# Reading the tryptophan site on an acyl carrier protein

## The site and the starting design

A single tryptophan stands out on this target. It sits in a loop near the end of the chain with a glycine on either side, offering a binder a large, mostly greasy ring. The target is the acyl carrier protein from Roseateles, one of a family that carries growing fatty acid chains between enzymes. The binder is an antibody Fv, a VH paired with a VL.

Target sequence: MSINNALREVLAETLAIDTERFVAGTPLLGAVPELDSMGVTALIIAMEQRFSIQIADEDVGAQILASMGSLENYVCARLSGWGNA

Starting design: VH: EVQLLESGGGVVQPGGSLRLSCAASGFTFSTSGMNWVRQAPGRGLEWVSAIKPVDDPTYYADSVKGRFTISRDNSKNTLYLQMNSLRAEDTAVYYCAKDSVRYDGEIFFAVIDYWGQGTLVTVSS VL: DIVMTQSPLSLPVTPGEPASISCRSSQSLLYSNGKSALDWYLQKPGQSPQLLIYLASNRASGVPDRFSGSGSGTDFTLKISRVEAEDVGVYYCMQRLKQPFTFGQGTRLEIK

Computed backbone of the complex, before any changes:
């Protein structure tokens, strides 16, 4: 299982949407209507649980949520450098 | 293909300084944790320092704290080690090493999996 | 710091015979999920270290299946089922549960 596949599952389950066709360029924030303020909060919690990472409030924003690829890169970066918390 | 190329080693007197560089290619540098590991001649491996991606937190072995500084420049795909107040016991080959995220069938983990060829630092009077 | 202790430090082996290397940690290497943060490296003569085993038992890509890792918590073993000449070098265990990351002293495997 790749980080991409796991992340698509998290998005689909958290937002109740179909992510089967999501690719790196797929825009997220501003393009997925379910990703409003409550959807973002729920997604962050679900990601922290799925990947055993901590996501700082200051990291949450348009940069990491711009696209599928930017979100995946952020998850990879938080996994690098040590094991789980 | 992952490549890590260390440079900047040499001969220096005690109390001197050197700056090591590690040029990286073949992977996404900005999302990888980076490490320096050293090996004194005829001795075992000793982890020296690490820098994590995102906000670049840095970590050091006690033997080098306050003397060595790890840093990275993501625009140049380059890792650095600034070594100050060098001592004879710092004589070693210094390796640059990166981690990769792996999946073991249950969870995602980072593991240090690629090492450069090393650069020799000799501290002698 | 977590102290890593290997035995033996020197391991002469006849080609074709098995070899076993022990690694013990001064404290548990278990993550909360039950995985052990213990990796094995081989440094062949004149080369940089290369990853053999991660998370105690997973073979890295390209590592022959005659290498196996086992153990959990504080006691770990690397086994080579049939030693070949290309297996000569120094074997290190390393913990990555917490920084500073620490290595065992190394086990020098030699053909006798």
């Amino acid at each position: 299982m790749s980080i991409n596949n796991a992340l698509r599952e998290v998005l689909a389950e958290t937002l109740a949407i179909d992510t089967e066709r999501f690719v790196a360029g797929t825009p997220l924030l501003g393009a997925v209507p379910e990703l409003d303020s409550m959807g973002v909060t729920a997604l962050i919690i679900a990601m922290e649980q799925r990947f055993s990472i901590q996501i700082a409030d200051e990291d949450v924003g348009a940069q990491i949520l711009a696209s599928m690829g930017s979100l995946e890169n952020y998850v990879c970066a938080r996994l690098s450098g040590w094991g789980n918390a | 293909e992952v490549q890590l190329l260390e440079s900047g080693g040499g001969v220096v007197q005690p109390g001197g300084s050197l700056r090591l560089s590690c040029a990286a290619s073949g992977f996404t540098f900005s999302t990888s944790g980076m490490n320096w590991v050293r090996q004194a001649p005829g001795r075992g491996l000793e982890w020296v320092s690490a820098i994590k991606p995102v906000d670049d937190p840095t970590y050091y072995a006690d033997s080098v704290k306050g003397r060595f500084t790890i840093s990275r420049d993501n625009s140049k795909n380059t890792l650095y080690l600034q070594m100050n107040s060098l001592r004879a016991e710092d004589t070693a080959v210094y390796y640059c090493a990166k981690d990769s995220v792996r999946y073991d069938g249950e969870i995602f983990f980072a593991v240090i999996d690629y090492w450069g060829q090393g650069t020799l630092v000799t501290v002698s009077s | 710091d977590i102290v890593m202790t290997q035995s033996p430090l020197s391991l002469p082996v006849t080609p074709g015979e098995p070899a076993s290397i022990s690694c013990r940690s001064s404290q548990s290497l278990l993550y909360s999920n039950g995985k052990s943060a213990l990796d094995w490296y081989l440094q062949k003569p004149g080369q940089s270290p290369q990853l053999l085993i991660y998370l105690a038992s997973n073979r890295a890509s390209g590592v022959p299946d005659r290498f196996s890792g086992s153990g959990s918590g504080t006691d770990f073993t690397l086994k080579i089922s049939r030693v070949e000449a290309e297996d000569v070098g120094v074997y290190y265990c390393m913990q990555r549960l917490k920084q500073p990351f620490t290595f065992g002293q190394g086990t020098r495997l030699e053909i006798k």

Numbering runs sequentially along each chain. Binder residues carry the label VH or VL; residues without one belong to the target. The tryptophan is W82. Near it lie A77, L79 and S80 at the end of a helix, and across the site are I3, A6 and F51, with the charged E48 and R50 close by.

In the starting design, VH K52 packs against G81 and W82, VH D99 hydrogen-bonds to S80 and to the backbone of G81, and VH F108 fills a greasy patch made by I3, A6, F51 and L79. This design is the first baseline, and a variant replaces it only by outranking it. Nobody has measured binding here: every structure and every outcome below is a model's computed prediction.

## CDR-H3, with CDR-H1 and CDR-L1 alongside

Would the VH A110I, VL S32E variant be a stronger or a weaker candidate for binding the target? Weaker, it seems, and by a wide margin, so the baseline stays. VH A110 is a small residue in CDR-H3 resting against S80, while VL S32 in CDR-L1 has no lasting contact. The model finds no placement it trusts for the variant, so there are no new contacts to compare. Isoleucine may be too bulky beside S80, but the two changes can't be separated.

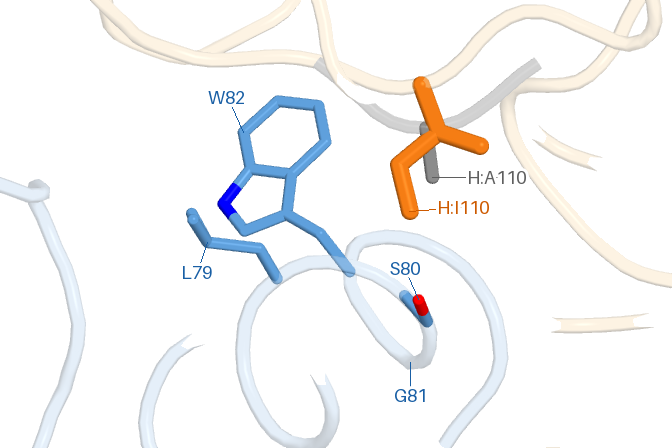
Close-up of VH A110I, old side chain gray and new one orange, with target residues L79, S80, G81 and W82 in blue. The close-ups each come from a single predicted structure, whose polar contacts are dashed; the text goes by what most predictions agree on, which may be fewer bonds.

What's the likely effect of VH T31A with VH F108H? Likely a large loss in binding; the baseline is kept. VH T31 in CDR-H1 packs on N73 and A77, and its backbone hydrogen-bonds to S80. VH F108 in CDR-H3 lies against S2, I3, A6, F51 and L79. Again the variant has no reliable predicted pose. Histidine is more polar than phenylalanine, which may suit this greasy patch poorly, though the loss of the threonine side chain could matter too.

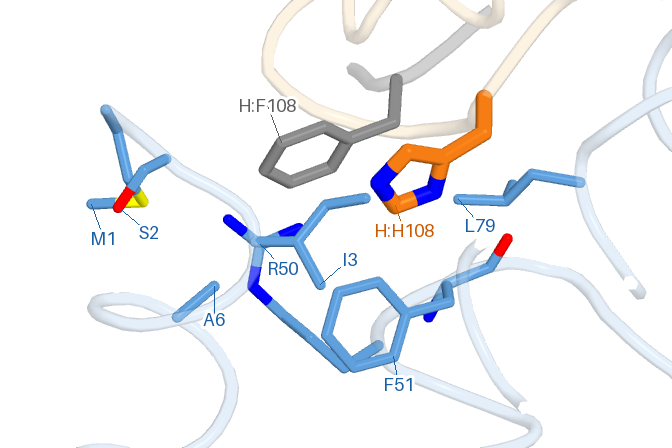
Close-up of VH F108H, the variant laid onto the earlier design's pose, with target residues M1, S2, I3, A6, R50, F51 and L79.

Rate VH V101Y with VH F109L: helps, hurts, or neutral? Hurts, and badly, according to the model, so nothing is carried forward. Both residues are in CDR-H3. VH V101 packs on I3 and L79, and VH F109 has no steady contact with the target. The variant's pose is too uncertain to read. Tyrosine is larger than valine and brings a polar hydroxyl, so it may fit badly between two greasy residues, but VH F109L remains a possible contributor.

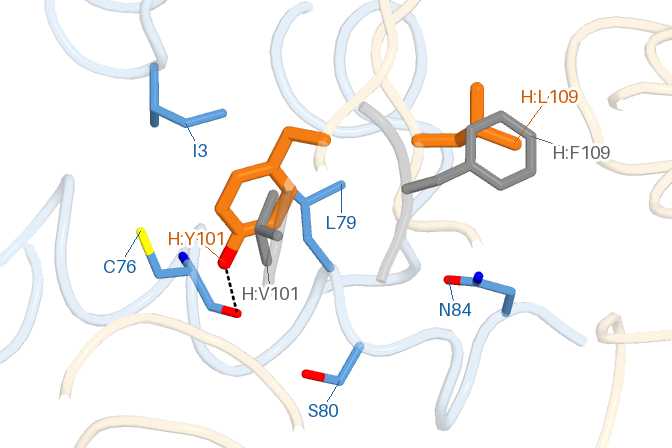
Close-up of VH V101Y and VH F109L, with target residues I3, C76, L79, S80 and N84.

## CDR-H2 beside A77 and S80

Could you give me your best estimate of whether VH K52M with VL A60Y strengthens, weakens or preserves binding to the target? Strengthens, by this estimate, and by a large step; the variant becomes the baseline. In CDR-H2, VH K52 packs on G81 and W82, whereas M52 packs on A77 and S80. VL Y60, in CDR-L2, touches the target no more than the alanine did.

The whole pose shifts. The backbone of VH F108 gains hydrogen bonds with the backbone of R50 and to S52, and VL Y31 now packs on S52. In exchange, VH T31 loses its contact with A77 and its bond to S80, and VH P53 loses A77. Uncharged methionine probably suits A77 better than lysine does, but the changes came together and neither earns sole credit.

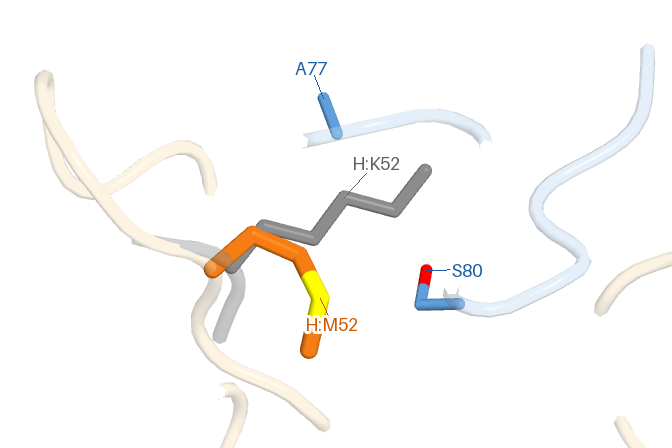
Close-up of VH K52M, the old binder laid onto the new pose, with target residues A77 and S80.

Describe how the VH P57A, VH D99V variant binds the target compared with the running best. It is predicted to bind more tightly than the reference, a plain gain, and it becomes the baseline. In the shifted pose, VH P57 in CDR-H2 only grazes A77, and alanine gives up even that. VH D99 in CDR-H3 only brushes S80, while V99 packs against it. Elsewhere, VH M52 trades S80 for G81 and G83, and VH A110 reaches W82. A charged side chain with little to pair with may be a poor use of position 99, though the contribution of VH P57A is not isolated.

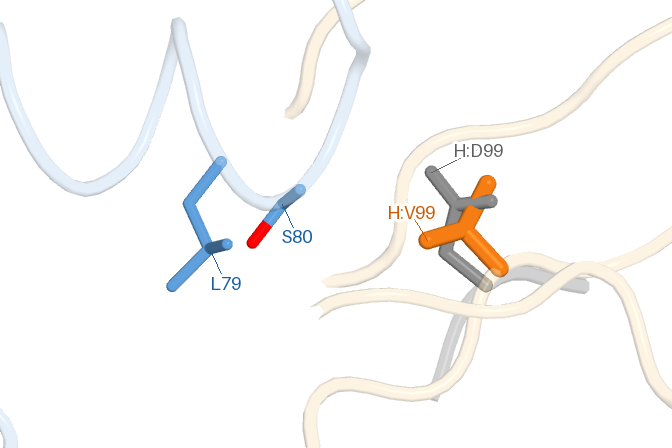
Close-up of VH D99V, with target residues L79 and S80.

## CDR-H3 against the greasy patch

Would the VH F108W, VH I112V variant be a stronger or a weaker candidate for binding the target? Much weaker, it seems, and the baseline stays. VH W108 still packs on M1, A6 and F51 and adds R50, but it loses S2, I3 and the backbone bond to S52. VH V112 drops the contact that I112 made with W82. The pose moves, bringing VH N35, W47 and A50 onto W82 while VH M52 leaves G81 and G83 and VH P53 leaves S80. Tryptophan may simply be too large for the space phenylalanine fills, with the trimmed VH I112 as a second possible cause.

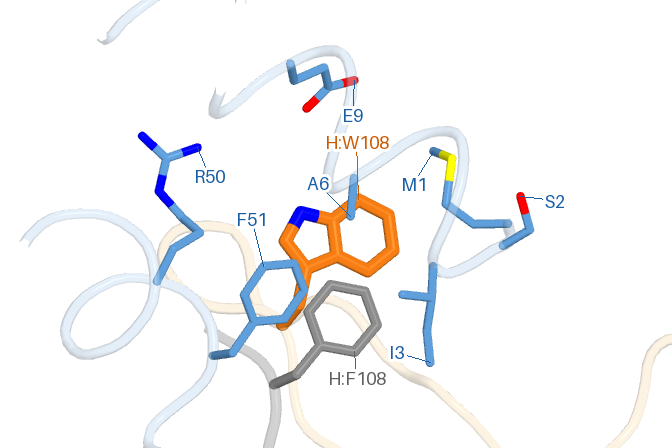
Close-up of VH F108W, with target residues M1, S2, I3, A6, E9, R50 and F51.

What's the likely effect of VH A110F with VL Y31R? Likely a large loss in binding, and the baseline is unchanged. VH A110 now packs on L79 and W82, and VL Y31 in CDR-L1 packs on S52 and I53. The model can't place the variant convincingly, so the new contacts are unknown. Phenylalanine's bulk is a plausible problem where alanine fits closely, but swapping tyrosine for a charged arginine may also cost something.

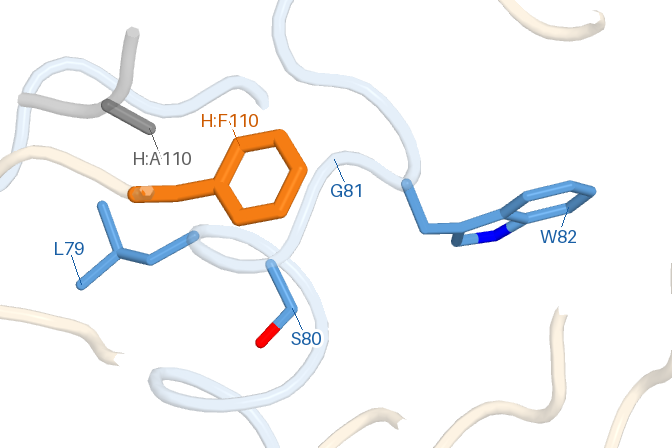
Close-up of VH A110F, with target residues L79, S80, G81 and W82.

Rate VH V101L with VH F108D: helps, hurts, or neutral? Hurts, with a large predicted drop, so the baseline holds. VH L101 keeps L79 and exchanges S80 for I3. VH D108 gains a salt bridge with R50 and keeps the backbone bond there, but of the greasy patch it retains only F51, and its backbone bond to S52 goes. VH A110 and I112 also leave W82, although VH M52 and Y59 move onto it. One salt bridge probably does not repay putting a charge among greasy neighbors; the share due to VH V101L is unknown.

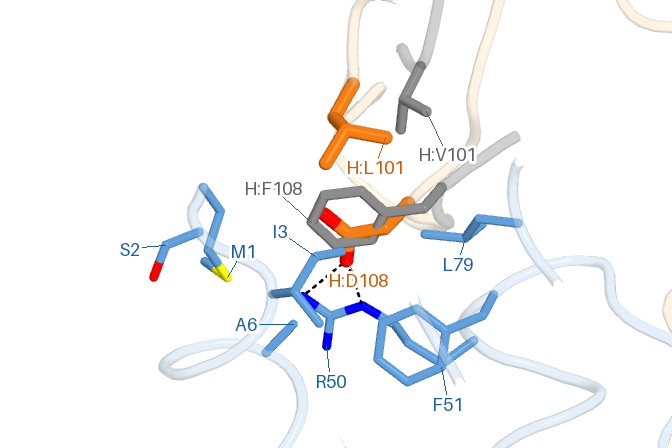
Close-up of VH F108D and VH V101L, with target residues M1, S2, I3, A6, R50, F51 and L79.

## CDR-H2 and the light chain

Could you give me your best estimate of whether VH M52T with VL S32K strengthens, weakens or preserves binding to the target? Strengthens, by this estimate, a plain gain that makes this variant the baseline. VH M52 packs on A77, G81 and G83; the smaller T52 keeps A77 and takes up W82. VL S32 only skims I45, E48 and Q49, while K32 packs on E48 and Q49 and forms a salt bridge with E48. That pairing of opposite charges is a likely source of the gain, though VH M52T can't be ruled out.

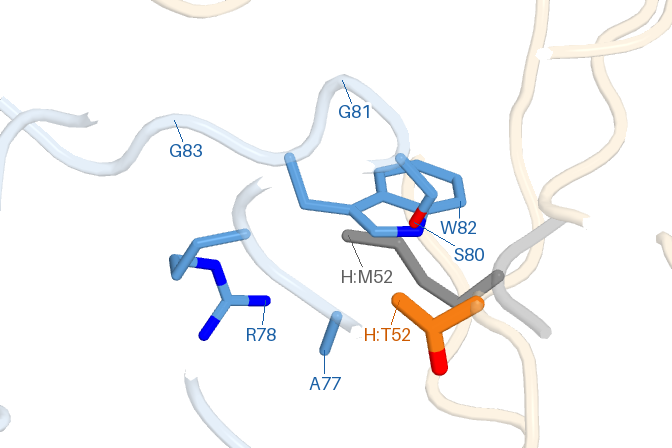
Close-up of VH M52T, with target residues A77, R78, S80, G81, W82 and G83.

Describe how the VH F109E, VL F101E variant binds the target compared with the running best. It is predicted to bind more weakly than the reference, a plain loss, and the baseline stays. VH F109 grazes S52 and L79, and E109 keeps only the brush with S52. VL F101 in CDR-L3 packs on G81; E101 has no steady contact at all. Glutamate's charge is probably a poor replacement for a greasy ring here, but which position matters more is not resolved.

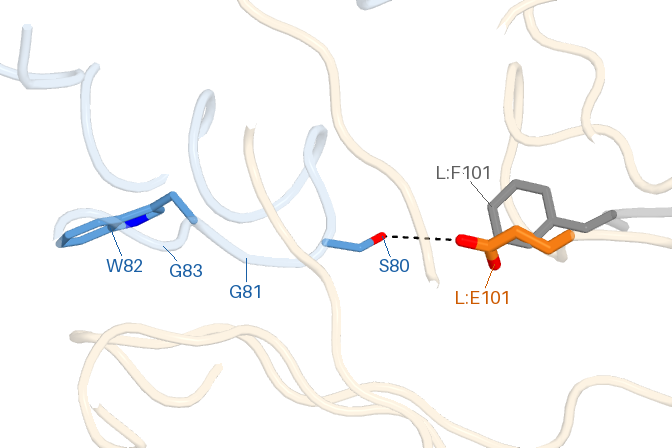
Close-up of VL F101E, with target residues S80, G81, W82 and G83.

## Around S80 and W82

Would the VH D55Q, VH V99I variant be a stronger or a weaker candidate for binding the target? Neither; it seems equivalent, and the baseline is kept. VH D55 in CDR-H2 has no steady contact, and Q55 merely grazes N73. VH I99 holds on to S80, as V99 does, and also packs on W82. Isoleucine is valine's close greasy relative, so a similar result is reasonable, even if the added contact brings no predicted benefit.

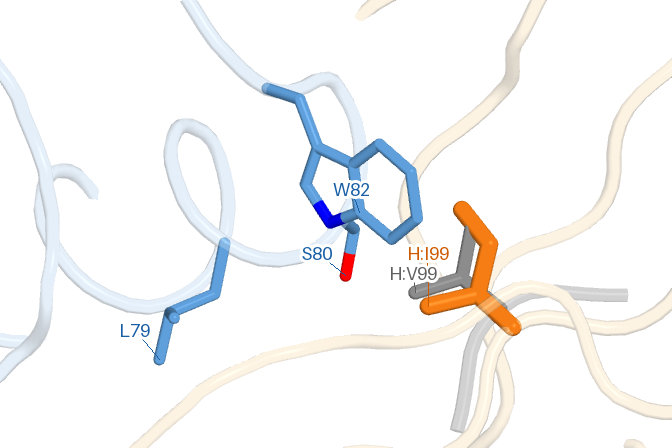
Close-up of VH V99I, with target residues L79, S80 and W82.

What's the likely effect of VH T52R with VH V99D? Likely a large loss in binding, leaving the baseline in place. VH R52 packs on the same two residues as T52, A77 and W82, so the contacts there don't explain the drop. VH D99 only brushes S80, where V99 packs. VL Q99 gains G81. Two uncharged side chains have become charged ones, which may cost more than the contacts reveal, and the changes can't be told apart.

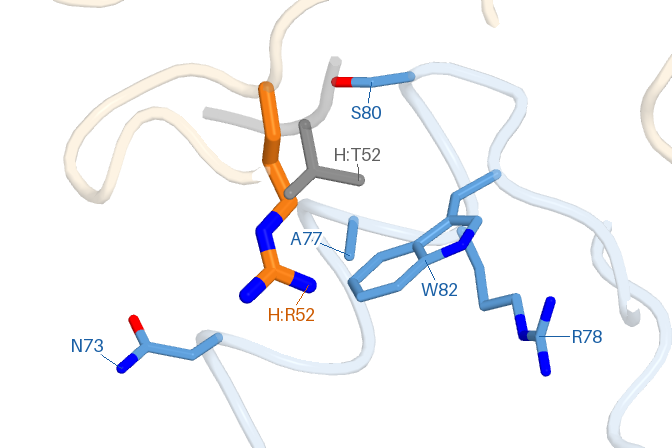
Close-up of VH T52R, with target residues N73, A77, R78, S80 and W82.

Rate VH A50S with VH P53L: helps, hurts, or neutral? Neutral, as far as the model can tell, so the baseline remains. Both sit in CDR-H2. VH A50 packs on W82, but S50 only grazes G81. VH L53 keeps P53's contact with S80, adds C76, and its backbone hydrogen-bonds to S80. VH V54 picks up N73, C76 and A77, while VH T52 loses A77. The gains and losses may roughly cancel.

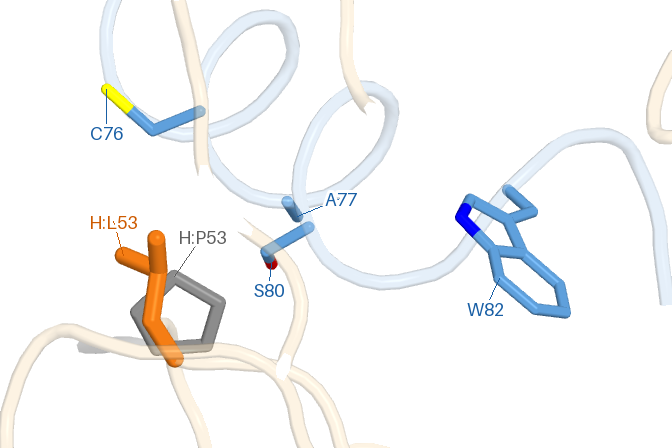
Close-up of VH P53L, with target residues C76, A77, S80 and W82.

## Near E48, R78 and R50

Could you give me your best estimate of whether VH T52K with VL K32S strengthens, weakens or preserves binding to the target? Weakens, by this estimate, and heavily; the baseline stays. VH K52 gives up A77 and W82 for G81 and lies close to R78, which has the same charge. VL S32 only skims E48 and Q49, losing the salt bridge K32 makes with E48. Charge offers a consistent reading, with one attraction removed and one repulsion added, but not how much each matters.

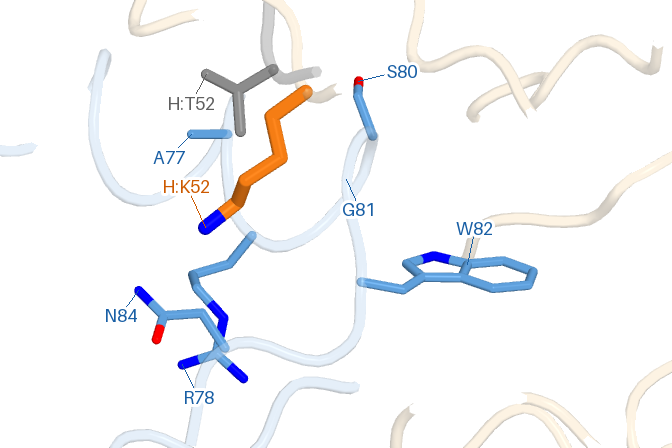
Close-up of VH T52K, with target residues A77, R78, S80, G81, W82 and N84.

Describe how the VH Y59R, VH F108M variant binds the target compared with the running best. It is predicted to bind more weakly than the reference, a plain loss, so the baseline is retained. VH Y59 in CDR-H2 packs on W82, but R59 packs on A85 instead. VH M108 keeps S2, I3, A6, F51 and both backbone hydrogen bonds, yet loses M1 and L79. Methionine is greasy but not aromatic, so it may fill the patch less well; losing tyrosine from W82 is an equally open explanation.

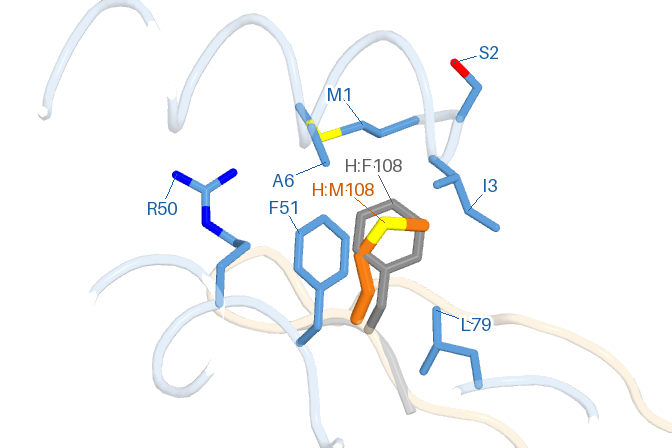
Close-up of VH F108M, with target residues M1, S2, I3, A6, R50, F51 and L79.

Would the VH I107T, VL F101H variant be a stronger or a weaker candidate for binding the target? Neither; it seems equivalent, and the baseline is not replaced. VH T107 in CDR-H3 packs on R50 just as I107 does. VL H101 moves from G81 to W82, and VH T52 adds G81. Histidine is still an aromatic ring, which may be why it is tolerated here.

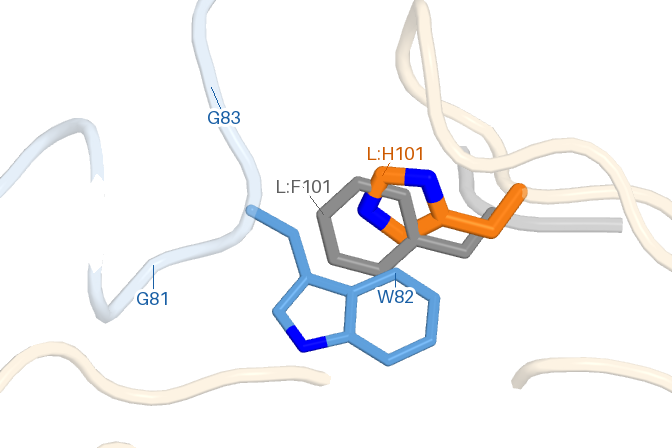
Close-up of VL F101H, with target residues G81, W82 and G83.

## The best design

The best design overall is the baseline that came from VH M52T with VL S32K. It differs from the start by VH K52T, P57A and D99V and by VL S32K and A60Y, and it is predicted to be a far stronger candidate than the starting design.

Best design: VH: EVQLLESGGGVVQPGGSLRLSCAASGFTFSTSGMNWVRQAPGRGLEWVSAITPVDDATYYADSVKGRFTISRDNSKNTLYLQMNSLRAEDTAVYYCAKVSVRYDGEIFFAVIDYWGQGTLVTVSS VL: DIVMTQSPLSLPVTPGEPASISCRSSQSLLYKNGKSALDWYLQKPGQSPQLLIYLASNRYSGVPDRFSGSGSGTDFTLKISRVEAEDVGVYYCMQRLKQPFTFGQGTRLEIK

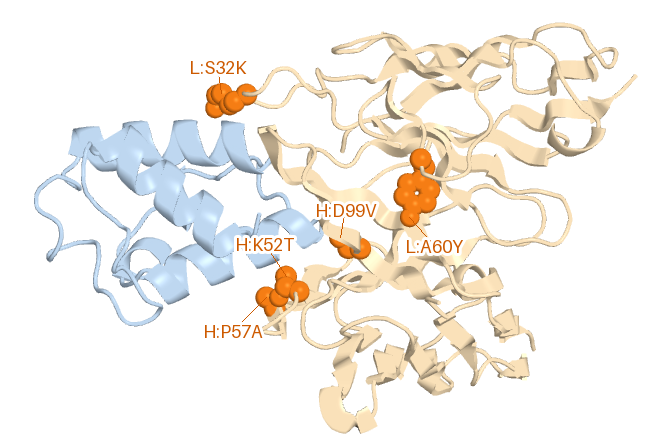
The whole final complex, target pale blue and binder pale orange, with the side chains that differ from the start shown as orange spheres.

## What this target wants from a binder

The predictions favor an aromatic, uncharged anchor at VH 108. Phenylalanine covers the patch from M1 to A6 along with F51 and L79, and histidine, tryptophan, aspartate and methionine all rank lower, each alongside another change. Beside it, they favor keeping VH 101 as valine and VH 110 as small alanine; the larger residues tried at both positions accompany large losses.

Around S80 and W82, uncharged side chains do best. VH 99 suits valine or isoleucine better than aspartate, and VH 52 suits threonine or methionine better than lysine or arginine. VH Y59 and VH A50 also pack on W82; serine at 50 is tolerated alongside VH P53L, while arginine at 59 appears in a weaker variant.

On the light chain, a positive residue at VL 32 can pair with E48, and VL 101 seems to want a ring, phenylalanine or histidine, rather than glutamate. VL Y31 and N33 hold S52 and Q49 and are worth keeping.

What to avoid is charge among the greasy residues, positive charge near R78, and bulk where alanine fits closely. Because the changes came in pairs, each lesson is a lead to test one change at a time.